The nanobody covers a sheet of strands on a surface-adhesin E family protein from Noviherbaspirillum humi, reaching a neighbouring loop on one side and a helix on the other. Much of this face is hydrophobic, with charged residues around the rim. The structures below are computed, and every effect on binding comes from a prediction model, not a bench experiment.

Target sequence: MKKALLPNEKLLLIAVFATAPAWASWTQVATHDAADVYVDLATVESVGNSKQLWMLANFKERGQGGELSLRSHIEIDCSQHATRQLKGFGHDEAMGKGQMMFSVFKPGDWKEIEGTTGDAVMKVVCSS

Starting nanobody: DVQLVESGGGVVQPGGSLRLSCVASGYIPGFYSMGWYRQAPGKEREKVAHISRTGKTDYADSAKGRFTISRDESKNTVYLQMNSLRPEDTAAYYCRAVDILLEVDYWGQGTLVTVSS

Co-folded model of the target and the binder:
Amino acid sequence: MKKALLPNEKLLLIAVFATAPAWASWTQVATHDAADVYVDLATVESVGNSKQLWMLANFKERGQGGELSLRSHIEIDCSQHATRQLKGFGHDEAMGKGQMMFSVFKPGDWKEIEGTTGDAVMKVVCSS
Amino acid sequence: DVQLVESGGGVVQPGGSLRLSCVASGYIPGFYSMGWYRQAPGKEREKVAHISRTGKTDYADSAKGRFTISRDESKNTVYLQMNSLRPEDTAAYYCRAVDILLEVDYWGQGTLVTVSS
Repeated sequence: MKKALLPNEKLLLIAVFATAPAWASWTQVATHDAADVYVDLATVESVGNSKQLWMLANFKERGQGGELSLRSHIEIDCSQHATRQLKGFGHDEAMGKGQMMFSVFKPGDWKEIEGTTGDAVMKVVCSS
Repeated sequence: DVQLVESGGGVVQPGGSLRLSCVASGYIPGFYSMGWYRQAPGKEREKVAHISRTGKTDYADSAKGRFTISRDESKNTVYLQMNSLRPEDTAAYYCRAVDILLEVDYWGQGTLVTVSS
């Protein structure tokens, strides 16, 4: 009785844990001397006339805040060509892993997108 | 949003010193980089000093050896120590912060430095 329950129940529990949702599916949209920049396309949502998504910077050197990566929840207004940060988190390991070193929760003001990284993100997010 | 407020400008004699402060209020995560720029009357705004996320500094040739940029992360403040000031250093000095993710710039309103005898 225990043998039959343990192998099947352990296998099913392991399979359930192994199929736990992938946390982020990062797609690289830019590379800089200081960081590689990613978007999580699975997090793109339409909110009114805006798009919201998660972005990540994966740094090549640890910052003075202790961070090796930064995750930010971003809002993009495709018609106004503008963006704002809604919240962000600095992490002590690459790719948004490890411990959270700092956080920001207050949405910023809208700013015009004027850089090549911002253009690349808009091309991926706003083309649909 | 991010607001940058400069202070420490004033009138000083040639050879004197001033320390500019830039307090970042609002929500500047540790991923912004910061710098100082200046604009003299009738001239274009030019870089003076920059400090990166990792603490690396970079200076315009006109500032090397005389000016020092530093950051106090506990106070969300960036400083520009200006020594051996010259009349040609007379300008409005602006603090700048850069969003590394999307390259958005934030500017302060400036503080005036006048070097005159």

Numbering runs sequentially along each chain rather than following an antibody scheme. Initially, CDR3 lays I100, L101 and L102 against the target's sheet and helix, CDR2 meets the target loop around E61, and CDR1 lies near target F102. Mutations are always in the nanobody, and each trial is compared with the working design, the best so far.

## Trial 1: positions 28 and 104

The mutations are I to T at position 28 in CDR1, which has no consistent target contact, and V to I at position 104 in CDR3, which touches target K111. The variant scores above the start and becomes the working design. I104 stays against K111, T28 meets target F102 and V104, and the nanobody's F31 adds target G88, F89 and V104. Closer seating of CDR1 may explain the gain, though neither mutation is isolated.

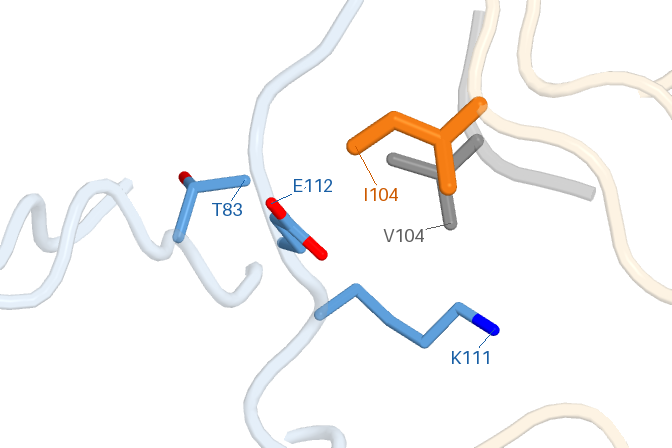
V to I at 104 near target T83, K111 and E112, with the old side chain gray, the new one orange and the target's residues blue. Throughout, dashed lines are the polar contacts of just the one model drawn; the description keeps to bonds found in a majority of the models.

## Trial 2: positions 54 and 55

In CDR2, T goes to I at position 54 and G to T at position 55. T54 rests against target E61, while G55 only grazes target Q64. The pair is expected to hurt and is dropped. Both new side chains touch those same partners, but the nanobody's R53 loses its backbone hydrogen bond with Q64. Two beta-branched residues may suit this turn poorly.

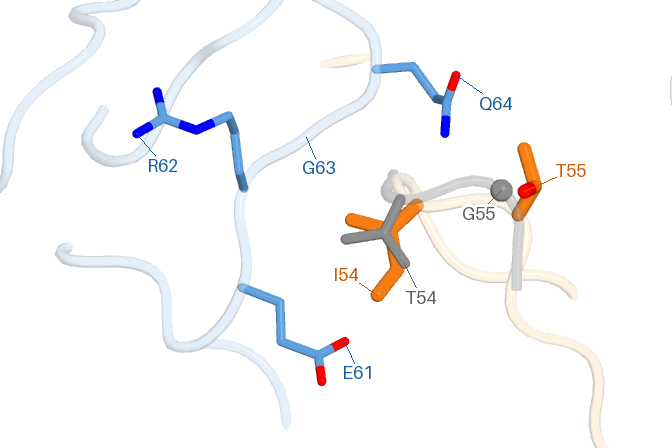
T to I at 54 and G to T at 55, beside target E61 through Q64.

## Trial 3: positions 53 and 100

Here R becomes H at position 53 and I becomes L at position 100. Both old residues touch target F59. R53 also forms a salt bridge with target E67 and hydrogen bonds to the target loop's backbone, while I100's backbone bonds to target H32. The result is a better predicted binder, and both mutations are kept. L100 preserves the isoleucine's contacts. H53 gives up E67 but retains F59 and the bonds to E61 and Q64, and touches target G63. A compact ring may fit here well enough to offset the salt bridge, or the leucine may be responsible.

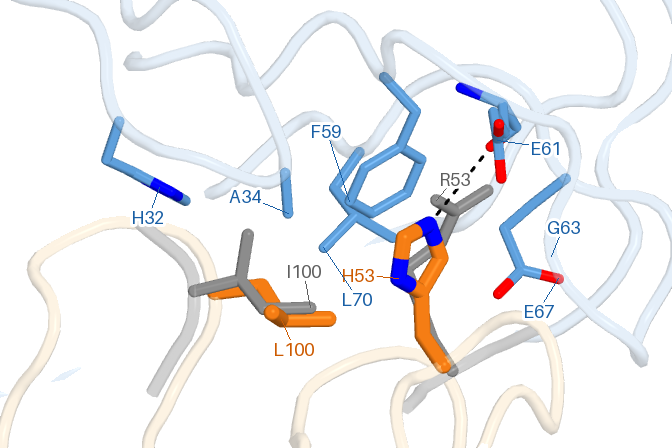
R to H at 53 and I to L at 100, with target H32, F59, E61, G63 and E67.

## Trial 4: positions 102 and 103

Next come L to N at position 102 and E to Y at position 103. L102 sits against target M55, T83 and V121, and E103 touches target H32 and hydrogen bonds to target T117. This ranks far worse and is discarded. The model cannot place the nanobody reliably, so there are no new contacts to read. A polar amide probably suits the leucine's greasy site badly, although losing the glutamate could also matter.

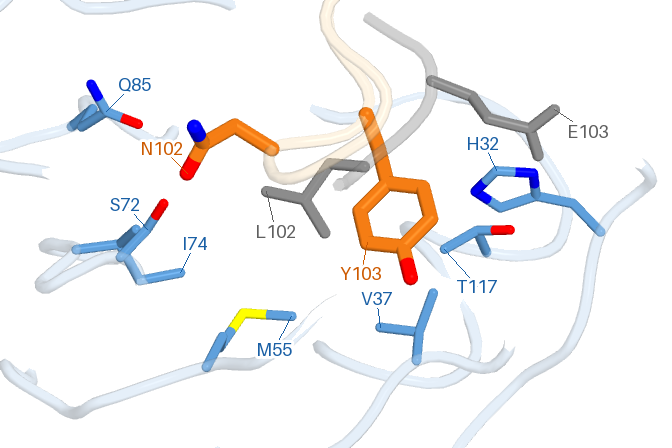
L to N at 102 and E to Y at 103, overlaid on the earlier pose near target H32, M55 and T117.

## Trial 5: positions 54 and 55

T54, against target E61, and G55, just brushing target Q64, change again: T to N at position 54 and G to F at position 55. The combination is predicted to be neutral, so the working design stands. N54 hydrogen bonds to E61 and touches target G63, and F55 lies against Q64. These contacts may be too exposed to add much, but evidently glycine is not indispensable at 55.

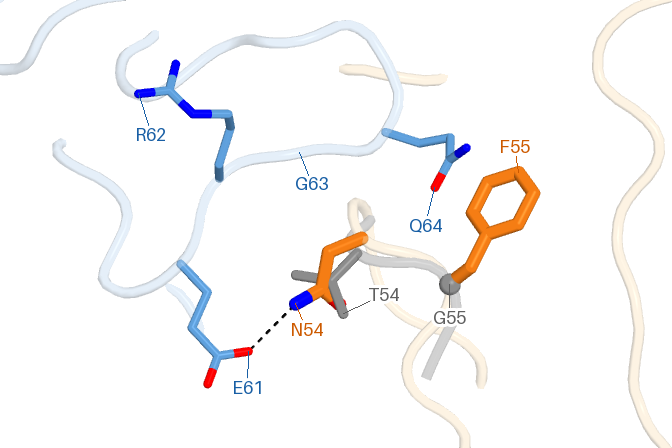
T to N at 54 and G to F at 55, alongside target E61, G63 and Q64.

## Trial 6: positions 100, 101 and 104

CDR3 takes L to P at position 100, L to V at position 101 and I to F at position 104. On the target, L100 contacts H32 and F59, L101 spans M55, L56, A57 and I74, and I104 touches T83 and K111. The variant scores far below the working design and is set aside. P100 and F104 gain neighbours, but V101 keeps only M55, and the nanobody's F31 loses target L70, G88 and F89. Shortening 101 and unseating CDR1 are plausible causes.

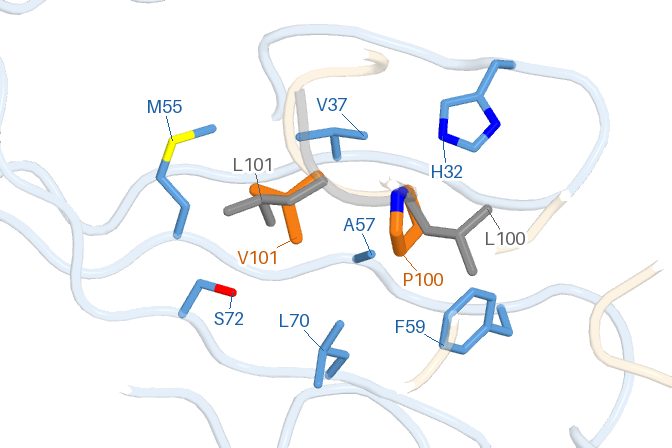
L to P at 100 and L to V at 101, over target M55, A57, F59 and L70.

## Trial 7: positions 55 and 102

G to R at position 55, at the fringe of target Q64, accompanies L to F at position 102, which contacts target M55, T83 and V121. A much poorer predicted binder results, and neither is kept. R55 hydrogen bonds to Q64 and F102 adds target I74 and I113, yet CDR1 loses contact with target L70, G88 and F102. The bulkier ring may wedge the nanobody away, though the arginine cannot be excluded.

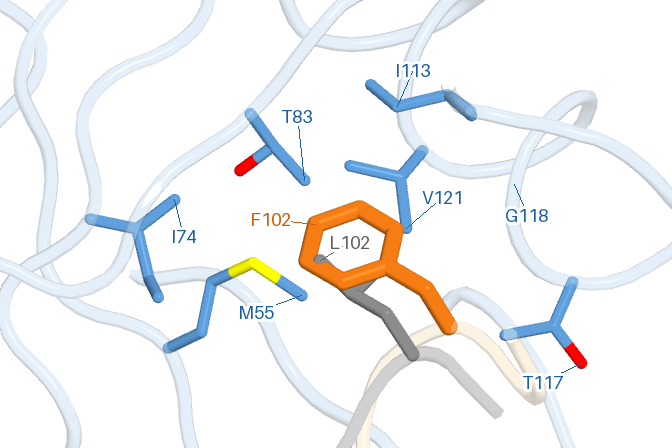
L to F at 102, among target M55, I74, T83, I113 and V121.

## Trial 8: positions 102, 103 and 105

The mutations are L to D at position 102, E to L at position 103 and D to S at position 105. L102 fills the site by target M55 and V121, E103 bonds to target T117, and D105 scarcely reaches target K111. Together they are predicted to be strongly deleterious and are abandoned. No dependable binding arrangement emerges. Burying a carboxylate in place of leucine is the likeliest problem, with the lost T117 bond another candidate.

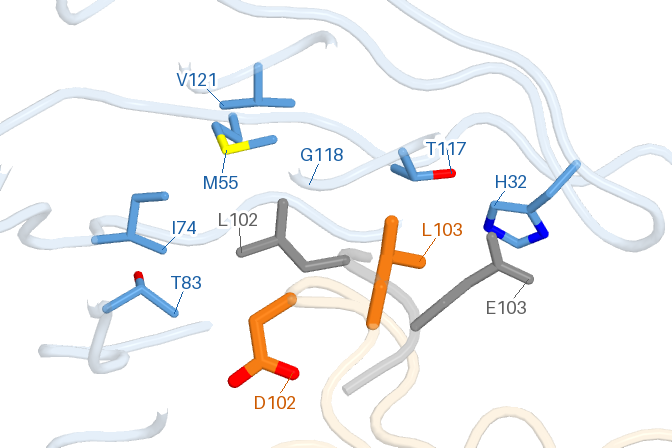
L to D at 102 and E to L at 103, superimposed on the earlier pose by target H32, M55, T117 and V121.

## Trial 9: positions 53 and 55

This trial pairs H to A at position 53 with G to Y at position 55. H53 touches target F59 and G63 and bonds to the backbone of target E61 and Q64, while G55 hardly meets Q64. The variant ranks much worse and goes no further. Y55 rests on Q64, but A53 retains only F59. Since a similar ring at 55 was tolerated in trial 5, the lost grip at 53 is the stronger suspect.

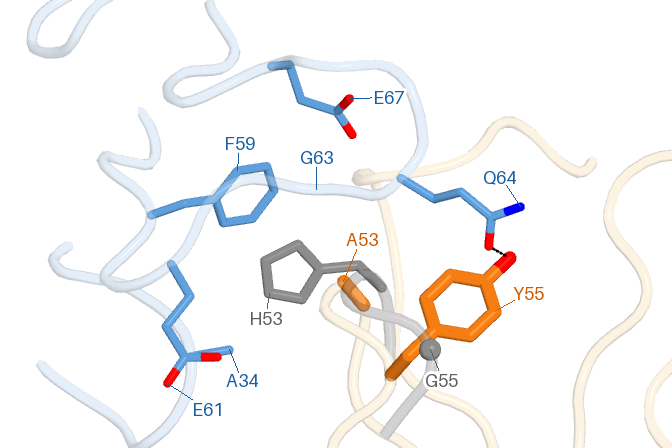
H to A at 53 and G to Y at 55, facing target F59, E61, G63 and Q64.

## Trial 10: positions 53 and 104

H goes back to R at position 53, against target F59 and the adjoining loop, and I goes to D at position 104, against target T83 and K111. This is expected to hurt badly, so the working design is unchanged. R53 recovers its salt bridge with target E67. D104 touches K111 without forming a salt bridge and loses T83, while the nanobody's L102 loses target V121. Arginine served in earlier designs, so the aspartate probably accounts for much of the drop.

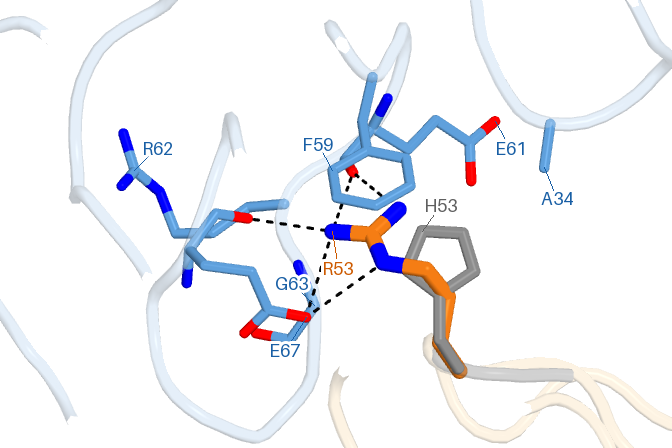
H to R at 53, near target F59, E61, G63 and E67.

## Trial 11: positions 28 and 105

T becomes D at position 28, where it touches target F102 and V104, and D becomes W at position 105, which only skims target K111. The variant scores below the working design and is not retained. D28 loses F102, and W105 makes no more contact than the aspartate did. A charge likely sits poorly beside those hydrophobic target residues.

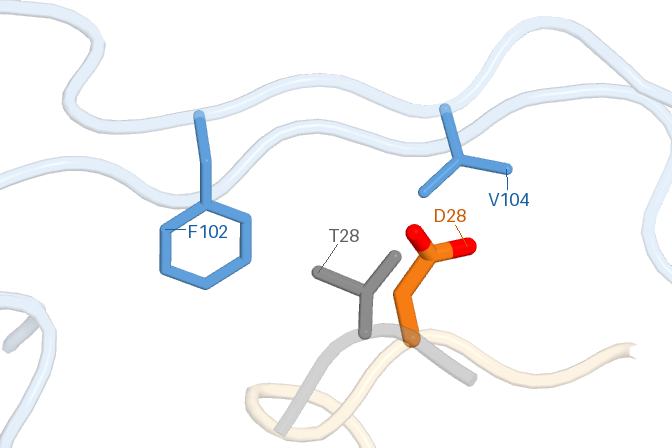
T to D at 28, next to target F102 and V104.

## Trial 12: positions 53 and 101

H to R at position 53, beside target F59 and G63, now comes with L to P at position 101, which covers target M55, L56, A57 and I74. The pair ranks far worse and is rejected. R53 again pairs with target E67, but P101 reaches only target A57 and L70, and the neighbouring L102 slips off target T83. Proline probably lacks both the reach and the backbone freedom needed here.

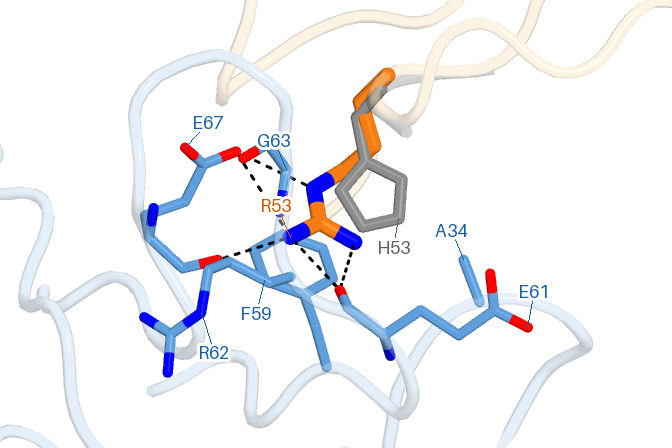
H to R at 53, with target F59, E61 and E67.

## Trial 13: positions 102 and 106

The mutations are L to E at position 102, against target M55, T83 and V121, and Y to R at position 106, against target K111. They give a far poorer predicted binder and are dropped. Again the model settles on no trustworthy placement. All three variants with a polar or charged residue at 102 behave this way, which implicates that site, although arginine beside K111 could add repulsion.

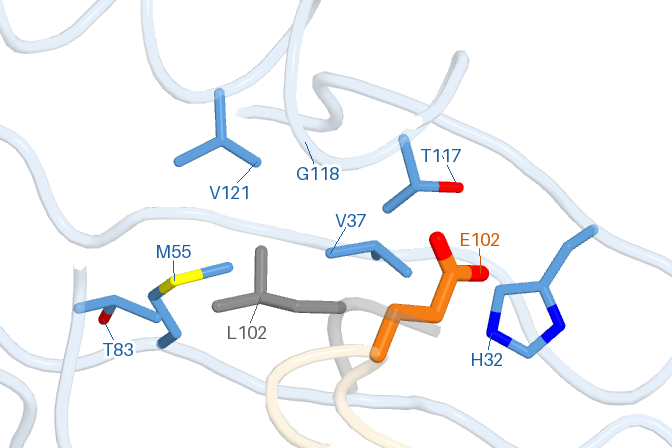
L to E at 102, laid onto the earlier pose among target M55, T83 and V121.

## Trial 14: positions 52, 101 and 105

S goes to G at position 52, L to M at position 101 and D to P at position 105. S52 has no lasting target contact, L101 covers target M55, L56, A57 and I74, and D105 is at the edge of target K111. The trio is predicted to be beneficial and enters the working design. G52 still makes no contact. M101 trades I74 for target L70, R71 and S72, and P105 meets target E114. The nanobody's H53 shifts a hydrogen bond from target E61 to E67, and its framework R71 bonds to target Q64. Flexible methionine may follow the sheet more closely and proline may steady CDR3, but their shares cannot be separated.

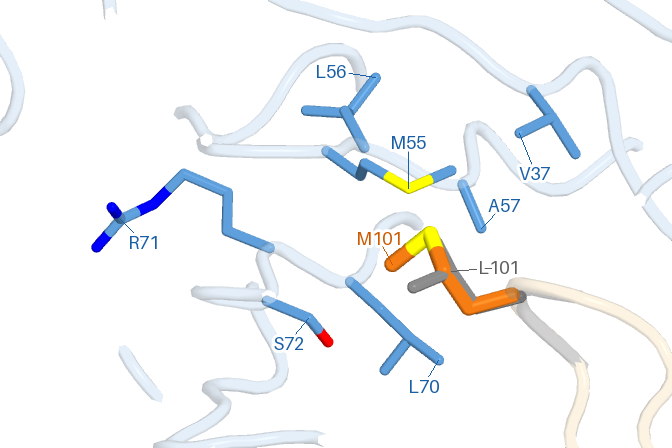
L to M at 101, across target M55, L56, A57, L70, R71 and S72.

## Trial 15: positions 100 and 101

L becomes F at position 100, next to target H32 and F59, and M becomes Q at position 101, which lies across the target strands carrying A57 and L70. The variant ranks worse and is not adopted. F100 adds target A34 and L70, and Q101 hydrogen bonds to target S72 and the backbone of A57 and L70. Those bonds may not repay the cost of stripping water from an amide, or the ring may crowd its neighbours.

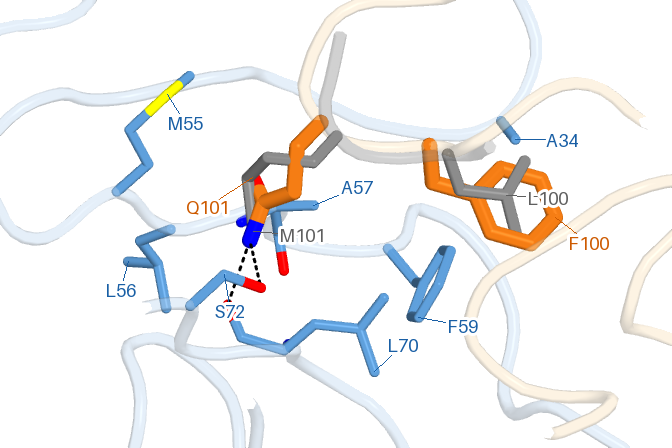
L to F at 100 and M to Q at 101, against target A34, A57, F59, L70 and S72.

## What this target wants

The best design is that of trial 14, which ranks far better than the start and has a confidently modelled interface. It carries T28, G52, H53, L100, M101, I104 and P105.

Final nanobody: DVQLVESGGGVVQPGGSLRLSCVASGYTPGFYSMGWYRQAPGKEREKVAHIGHTGKTDYADSAKGRFTISRDESKNTVYLQMNSLRPEDTAAYYCRAVDLMLEIPYWGQGTLVTVSS

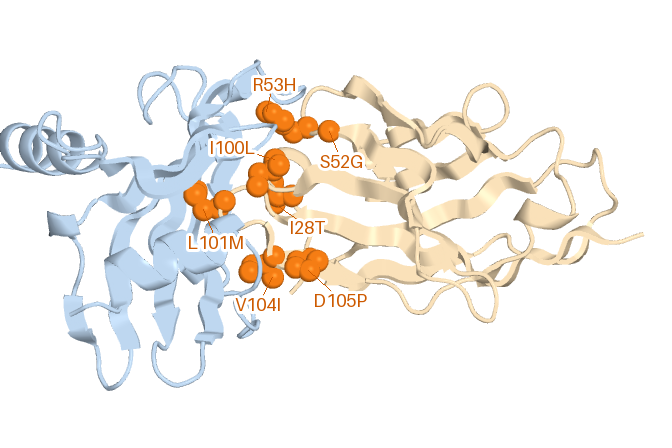
The final complex, with the target pale blue, the nanobody pale orange and side chains that differ from the start as orange spheres.

The predictions favor a hydrophobic, aliphatic CDR3: leucine at 100 against target F59, a long nonpolar side chain such as methionine at 101 across the sheet, leucine at 102 by target M55, T83 and V121, and isoleucine at 104 by target K111. The nanobody's E103 keeps its bond to target T117, and proline suits 105. In CDR2 they favor histidine at 53, holding the target loop, while added contacts at 54 and 55 bring no predicted gain. In CDR1 they favor a small uncharged residue at 28, with F31 seated among target L70, F89 and F102.

Because mutations came in groups, each preference is an inference. The predictions argue most strongly against polarity or charge at 102, and also against a short or polar residue at 101, alanine at 53, aspartate at 28 or 104, and aromatic bulk at 100, 102 or 104. Extra hydrogen bonds or a salt bridge do not appear to compensate for a disturbed hydrophobic core.